# Side-chain substitutions in a minibinder against adenosylcobinamide kinase

The site on bacterial adenosylcobinamide kinase posed a mixed chemical problem: its helices and loops presented nonpolar side chains, which favor burial, among charged and polar groups that are costly to strip of water. All structures and outcomes below were computed, and none was measured.

Target sequence: MKKGVTFVMGGCRSGKSSFALDQANRIEKKNKVFIATSVPTDIEMEKRVEKHQKERGEDWITIEEAVKIHEKINEFSSKAGVILVDCLTLWTSNLLFHSYDHNQIKGAIQDLENSLEQCKCPVFLVSNEVGMGIVPENMLARQFRDVAGLVNQRIAKTADKVVMMFAGIDHQIKPKL

Starting 73-residue minibinder: SFHYVGGEPVSEDEAEKAEKLLDILEKMKEADEDERKELLKEADKVLNELEAEYGNHRLVQYAFSQYILVVFS

Predicted complex (target, then binder):
Amino acid sequence: MKKGVTFVMGGCRSGKSSFALDQANRIEKKNKVFIATSVPTDIEMEKRVEKHQKERGEDWITIEEAVKIHEKINEFSSKAGVILVDCLTLWTSNLLFHSYDHNQIKGAIQDLENSLEQCKCPVFLVSNEVGMGIVPENMLARQFRDVAGLVNQRIAKTADKVVMMFAGIDHQIKPKL
Amino acid sequence: SFHYVGGEPVSEDEAEKAEKLLDILEKMKEADEDERKELLKEADKVLNELEAEYGNHRLVQYAFSQYILVVFS
Repeated sequence: MKKGVTFVMGGCRSGKSSFALDQANRIEKKNKVFIATSVPTDIEMEKRVEKHQKERGEDWITIEEAVKIHEKINEFSSKAGVILVDCLTLWTSNLLFHSYDHNQIKGAIQDLENSLEQCKCPVFLVSNEVGMGIVPENMLARQFRDVAGLVNQRIAKTADKVVMMFAGIDHQIKPKL
Repeated sequence: SFHYVGGEPVSEDEAEKAEKLLDILEKMKEADEDERKELLKEADKVLNELEAEYGNHRLVQYAFSQYILVVFS
């Protein structure tokens, strides 16, 4: 299939990013686009960014976009051989830090869904599974947990394939095998 | 002296608070369930201080991103 949306979920150190990258690299196309949603610091993130860029290889360009990821997906839809978004967890955090209210968050999710449905190349998205573990006392963290859960549900519904990662082992949950 | 997060300067006091949070988060990665609960309370306190003092500053955004990656795994 020339296009398709694959959503890869898992916990910390589950192998979700490595799996998504490996699957994206199996697509024999040039002009691979990595959309990074992280916010770098001066020193520590510079080292991590350089390491991750080296690991991705020479066919990738990196686009830093914290919020308007749908615009980047639309921009590269006809130009890229594959798009990898890492990650929706931090994207959700970024929306909250840009003071998005619930209507703006709903709109941002709809914009992302629309861009994925219209995208002409394969897209891989990475996100953390949330909703397990200790409930934090920080108010923004509780709000994040609720919004991230909604994002994961909506993107999993939109995606053609959903993969859950457990300890480096992939388990496809959509479509069921 | 000042540091930069996302191209914006931060003071030594701001950096110290962010480093304190990062240290707590690092300890949480290896903690058992009871110790993790106590460390989370400490992390939440530091994060609340960062939010209250610096608002929507890029330092707070960075600190929160690291918090999320550890707490919601």

Each trial modified the running best and was compared with it. Substituted residues belong to the binder, and their contact partners to the target.

1. Y62H + F72L replaced Tyr62, against target Thr41, and Phe72, which touched Pro136, Ala141, Phe144 and Arg145 and hydrogen-bonded through its backbone to Asn128. As a result, predicted affinity fell. His62 kept its partner, but Leu72 lost Asn128 and Arg145, suggesting that leucine filled this space less well.

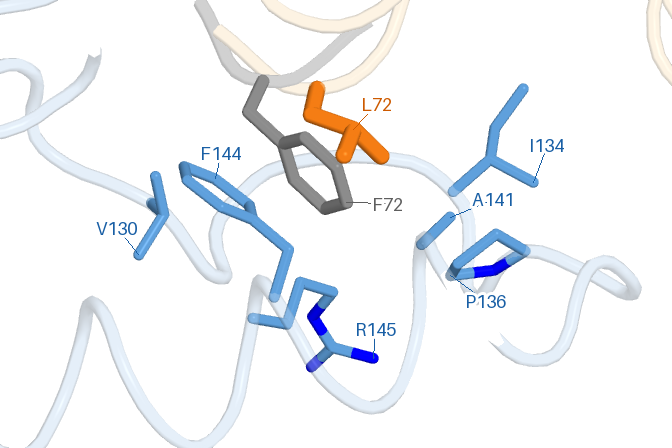
F72L (old side chain gray, new orange) near target Pro136, Phe144 and Arg145 (blue). Here and below, any dashes link polar atoms that lie close in one sampled model; a bond that most other predictions lack is treated as absent in the text.

2. Y4D + Q66D changed Tyr4, whose backbone paired with that of target Asp42, and Gln66, which lacked a stable partner. The binding call was a large predicted loss. The binder could not be placed reliably, perhaps because the added carboxylates were repelled by the target's acidic residues.

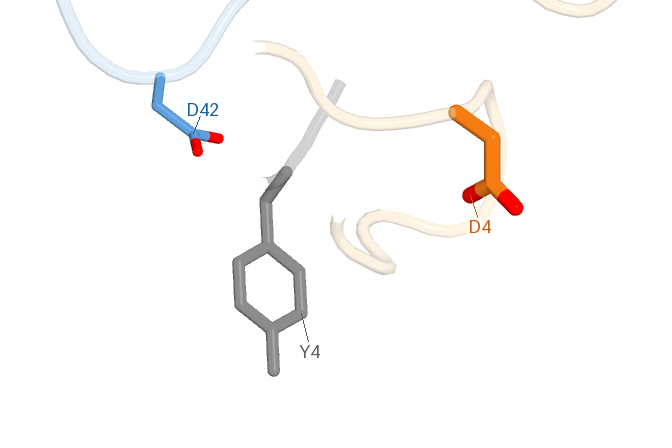
Y4D beside target Asp42, overlaid on the earlier pose.

3. Q61H + F64W altered the third helix. Gln61 had touched target Val39 and Phe97 and hydrogen-bonded to Asn94, while Phe64 lay among Ser93, Phe97, Leu140, Ala141 and Phe144. With both introduced, predicted binding improved, giving a new running best. Those contacts persisted, His61 reached His98, and Trp64 hydrogen-bonded to the Ser93 backbone. The indole plausibly supplied both nonpolar bulk and a donor, although neither substitution was tested alone.

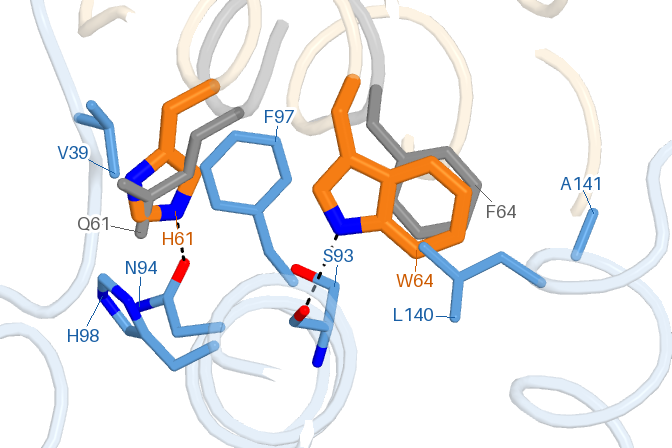
Q61H + F64W among target Ser93, Asn94, Phe97 and His98.

4. L47S + H61N + I68N + S73M replaced Leu47 (on target Asn138), His61 (bonded to Asn94), Ile68 (on Ser93 and Phe144) and Ser73 (on Cys12). Predicted affinity consequently dropped sharply. No dependable binding mode emerged, possibly because polar residues at 47 and 68 removed nonpolar packing.

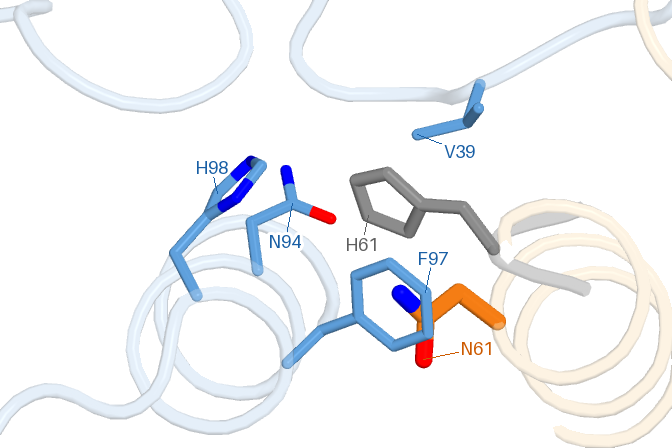
H61N overlaid on the earlier pose, with target Val39, Asn94, Phe97 and His98.

5. G7K + N56V + V60Y + F72V changed Gly7 and Asn56, which grazed target Asp42 and Phe97 respectively, Val60 on Phe97, and Phe72 beside Phe144. The computed call was a large loss. The complex was too uncertain to interpret, though shrinking residue 72 may again have cost packing.

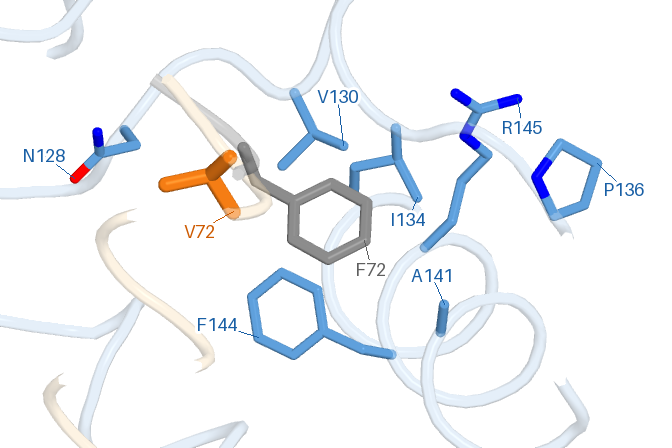
F72V near target Pro136, Ala141, Phe144 and Arg145.

6. F2K + Y4E + L40F + D44T replaced Phe2 (on target Thr41), Tyr4 (skimming Asp42), Leu40 (on Ile134 and Pro136) and Asp44 (bonded to the Glu137 backbone). Once these were introduced, modelled binding weakened greatly. No trustworthy arrangement remained, so repulsion at position 4 and crowding at 40 were only conjectures.

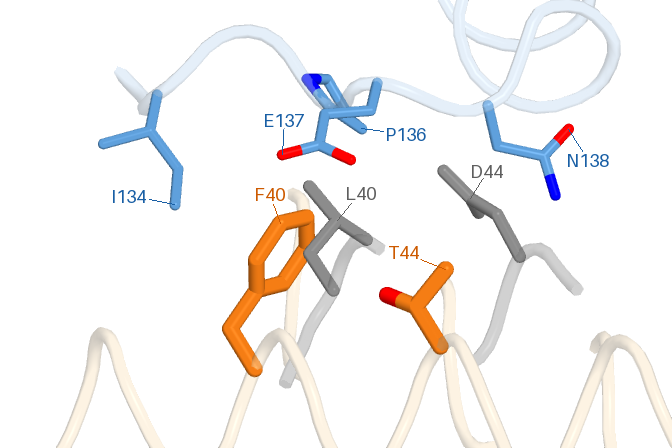
L40F + D44T beside target Ile134, Pro136, Glu137 and Asn138.

7. E51L + H61E + W64F + S73N changed Glu51, His61 and Trp64, hydrogen-bonded respectively to target Asn138, Asn94 and Ser93, and Ser73 on Cys12. As a result, much predicted affinity was lost. Leu51 reached Leu140, but those bonds disappeared and Phe64 missed Ala141 and Phe144, which suggested a loosened third helix.

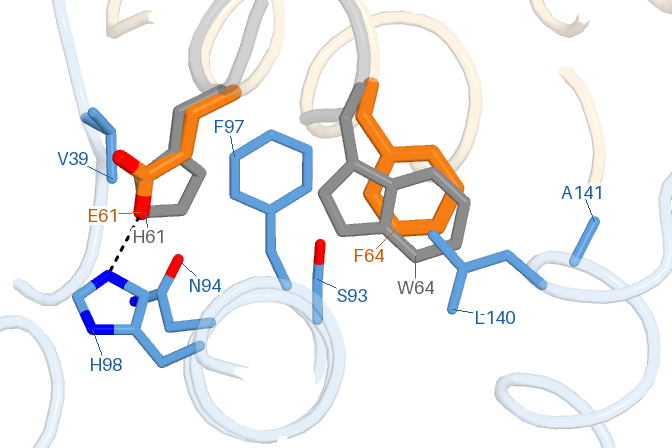
H61E + W64F among target Ser93, Asn94, Phe97 and Leu140.

8. Y4I + G6I + K41L + L47F replaced Tyr4 and Gly6, both at target Asp42, Lys41, which brushed Glu137, and Leu47 on Asn138. The binding call was a predicted loss. Ile6 added packing against Thr41, Leu41 against Glu137 and Phe47 against Leu140. Binder Glu51, however, lost its bond to Asn138, perhaps displaced by the new ring.

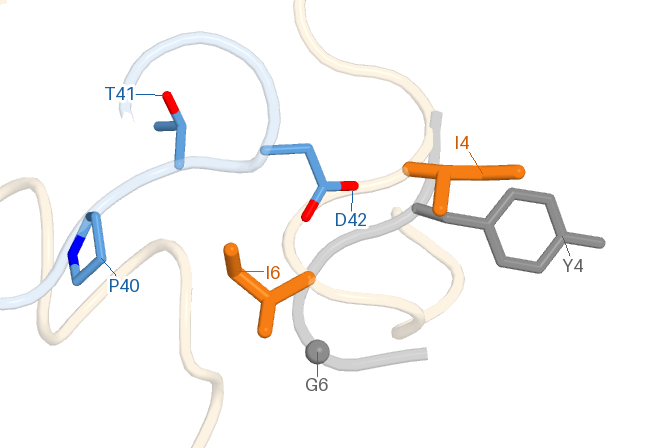
Y4I + G6I beside target Pro40, Thr41 and Asp42.

9. G6N + N48D + E51L + N56R changed Gly6 (backbone-bonded to target Asp42), Asn48 and Glu51 (both bonded to Asn138) and Asn56 (grazing Phe97). With these in place, predicted binding improved, and the variant became the running best. Asn6 hydrogen-bonded to the Asp42 backbone, Asp48 to Asn138 and Arg56 to Ser99, while Leu51 covered Phe97 and Leu140. That burial may have helped, although E51L had also been part of the loss in trial 7.

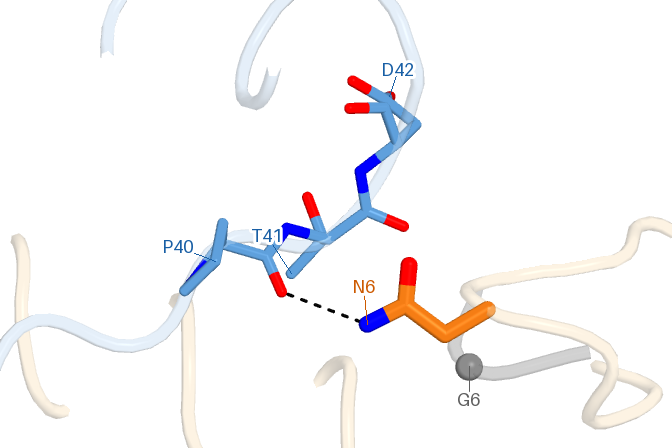
G6N beside target Pro40, Thr41 and Asp42.

10. E16R + L22F altered first-helix residues without lasting target contacts. Predicted affinity was neither gained nor lost, and the running best stood. Neither new side chain engaged the target, which probably explained the indifference.

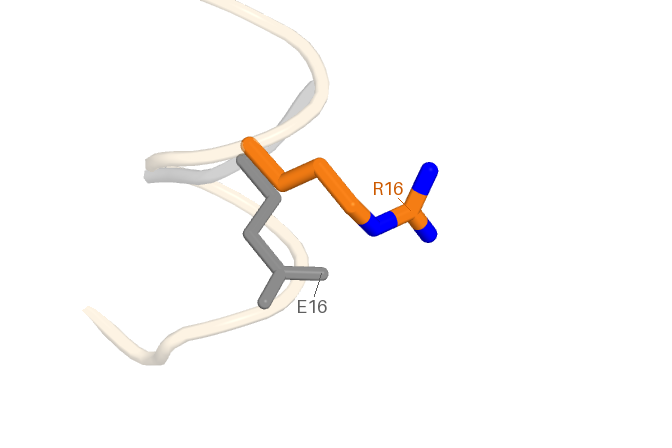
E16R, with no target residue close enough to draw.

11. L40K + L51F + G55A + H61Q replaced Leu40 (on target Ile134 and Pro136), Leu51 (on Phe97 and Leu140), Gly55 (brushing Phe97) and His61 (bonded to Asn94). The computed call was a large loss. The binder's placement became uncertain; a charge against nonpolar Ile134 and Pro136 was one possible cause.

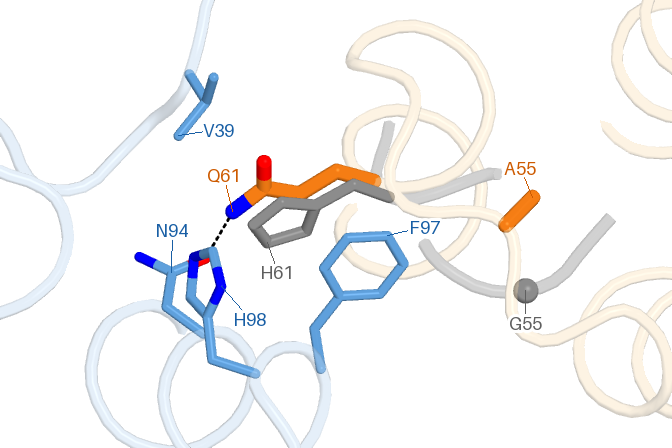
G55A + H61Q near target Val39, Asn94, Phe97 and His98.

12. V5L + D44K + L51M + Y62T changed Val5 and Tyr62 (both on target Thr41), Asp44 (bonded to the Glu137 backbone despite their like charges) and Leu51 (on Phe97 and Leu140). On their introduction, modelled binding weakened greatly. Thr62 bonded to Thr41, but Lys44 left Glu137, Met51 left Leu140, and binder Leu40 left Ile134. The backbone bond may have mattered more than charge complementarity.

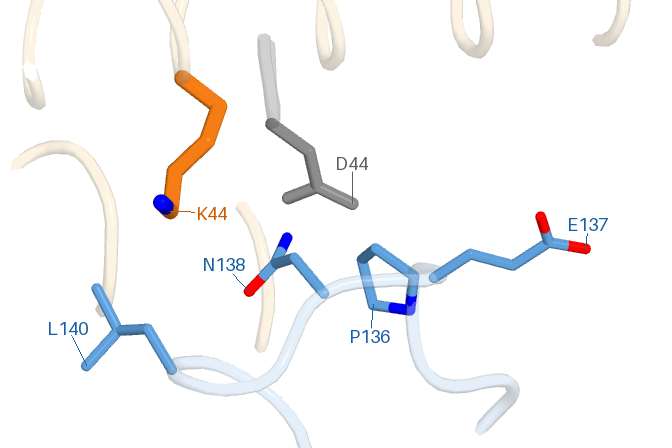
D44K near target Pro136, Glu137, Asn138 and Leu140.

13. Y4S + L22F + E30V + I68V replaced Ile68, against target Ser93 and Phe144, and three residues that by then had no stable partner. Predicted affinity rose as a result, and all four were carried forward. Val68 kept the same neighbors and the others stayed unengaged, so the contacts did not explain the gain.

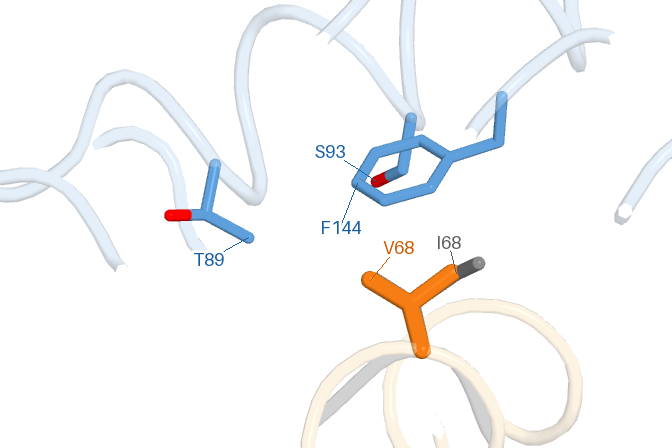
I68V beside target Thr89, Ser93 and Phe144.

14. Y67V + V68I changed Tyr67, on target Ala141, and Val68, on Ser93 and Phe144. The binding call was a large predicted loss. Ile68 retained those partners, but Val67 made no lasting contact and binder Leu51 left Leu140. Since earlier running bests had tolerated Ile68, removal of the tyrosine probably contributed.

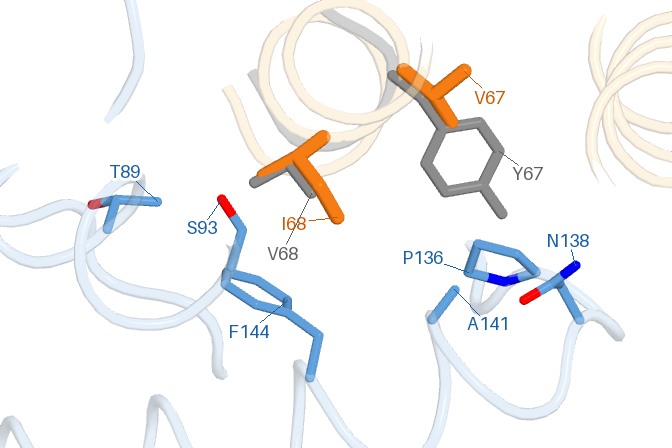
Y67V + V68I near target Ser93, Ala141 and Phe144.

15. K41Y + D48N + G55L + R58I replaced Lys41 and Gly55 (grazing target Glu137 and Phe97 respectively), Asp48 (bonded to Asn138) and the unengaged Arg58. With these introduced, predicted binding stayed about the same, and none was kept. Asn48 preserved the bond, Tyr41 met Glu137 and Ile58 met Thr41, gains perhaps offset by packing lost at binder Asp44 and Leu47.

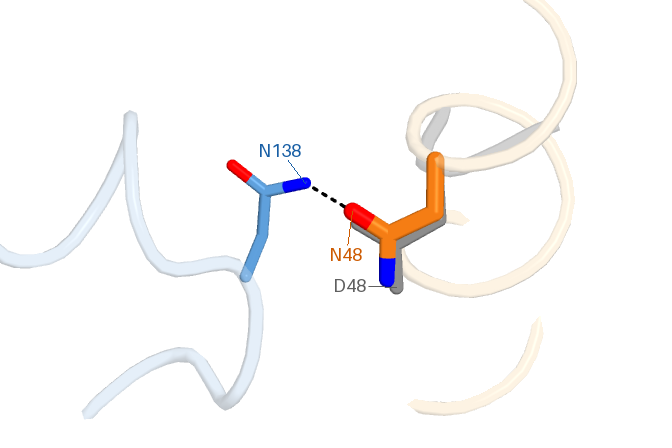
D48N beside target Asn138.

16. Y62Q + V68L changed Tyr62, which lay on target Pro40 and Thr41 and hydrogen-bonded to Glu44, and Val68, on Ser93 and Phe144. In consequence, predicted affinity fell steeply. Gln62 bonded to the Pro40 backbone but lost Glu44, while Leu68 kept its neighbors. Either the missing ring or leucine's different shape could have been responsible.

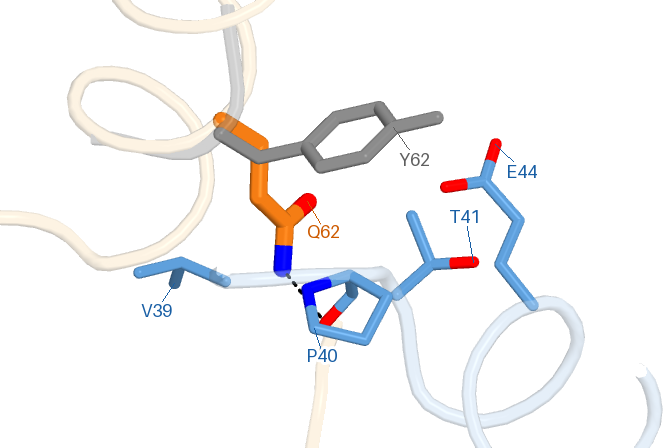
Y62Q near target Val39, Pro40, Thr41 and Glu44.

17. G7Y + L40M + R56P + L69P replaced Gly7 and Arg56 (skimming target Asp42 and Phe97 respectively), Leu40 (on Ile134 and Pro136) and Leu69 (on Leu90). The computed call was a loss. Met40 kept its partners, but Pro69 scarcely reached Leu90 and binder Asn6 lost bonds to Pro40 and Asp42. Proline may have distorted the third helix.

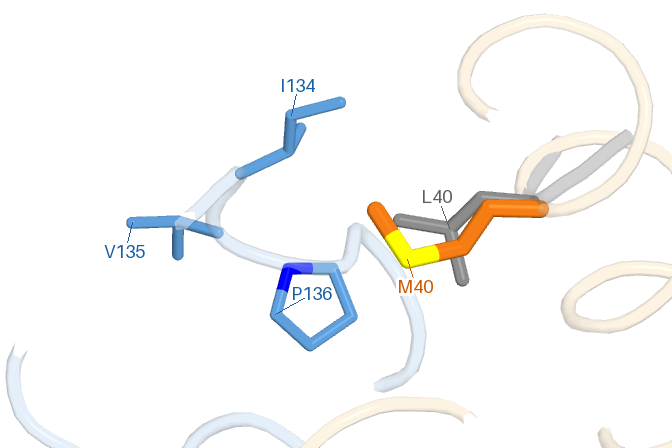
L40M beside target Ile134, Val135 and Pro136.

The best design overall came from trial 13 and also carried the substitutions of trials 3 and 9. It was predicted to bind far better than the start, through a confidently modelled interface.

Final sequence: SFHSVNGEPVSEDEAEKAEKLFDILEKMKVADEDERKELLKEADKVLDELLAEYGRHRLVHYAWSQYVLVVFS

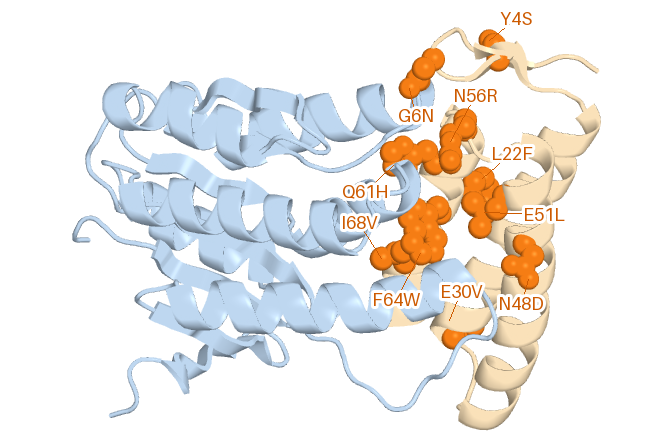
The final complex, with the target pale blue, the binder pale orange and side chains differing from the start as orange spheres.

The predictions favored an interface built on the binder's third helix, with rings that combined packing and hydrogen bonding: His61 at target Phe97 and Asn94, Tyr62 at Thr41 and Glu44, and Trp64 between Ser93 and the nonpolar patch around Phe144. Aromatic Tyr67 and Phe72 and aliphatic Val60, Val68 and Leu69 completed that face. On the second helix, they favored nonpolar Leu40 and Leu51 flanking polar partners for the target loop, namely Asp44 for the Glu137 backbone and aspartate or asparagine at 48 for Asn138. Binder Asn6 engaged the target backbone at Pro40 and Asp42.

Because substitutions always came in groups, the cautions were inferences. The predictions disfavored smaller side chains at binder positions 62, 64, 67 and 72, replacement of His61, acidic residues at 4, lysine at 40 or 44, and proline in the third helix.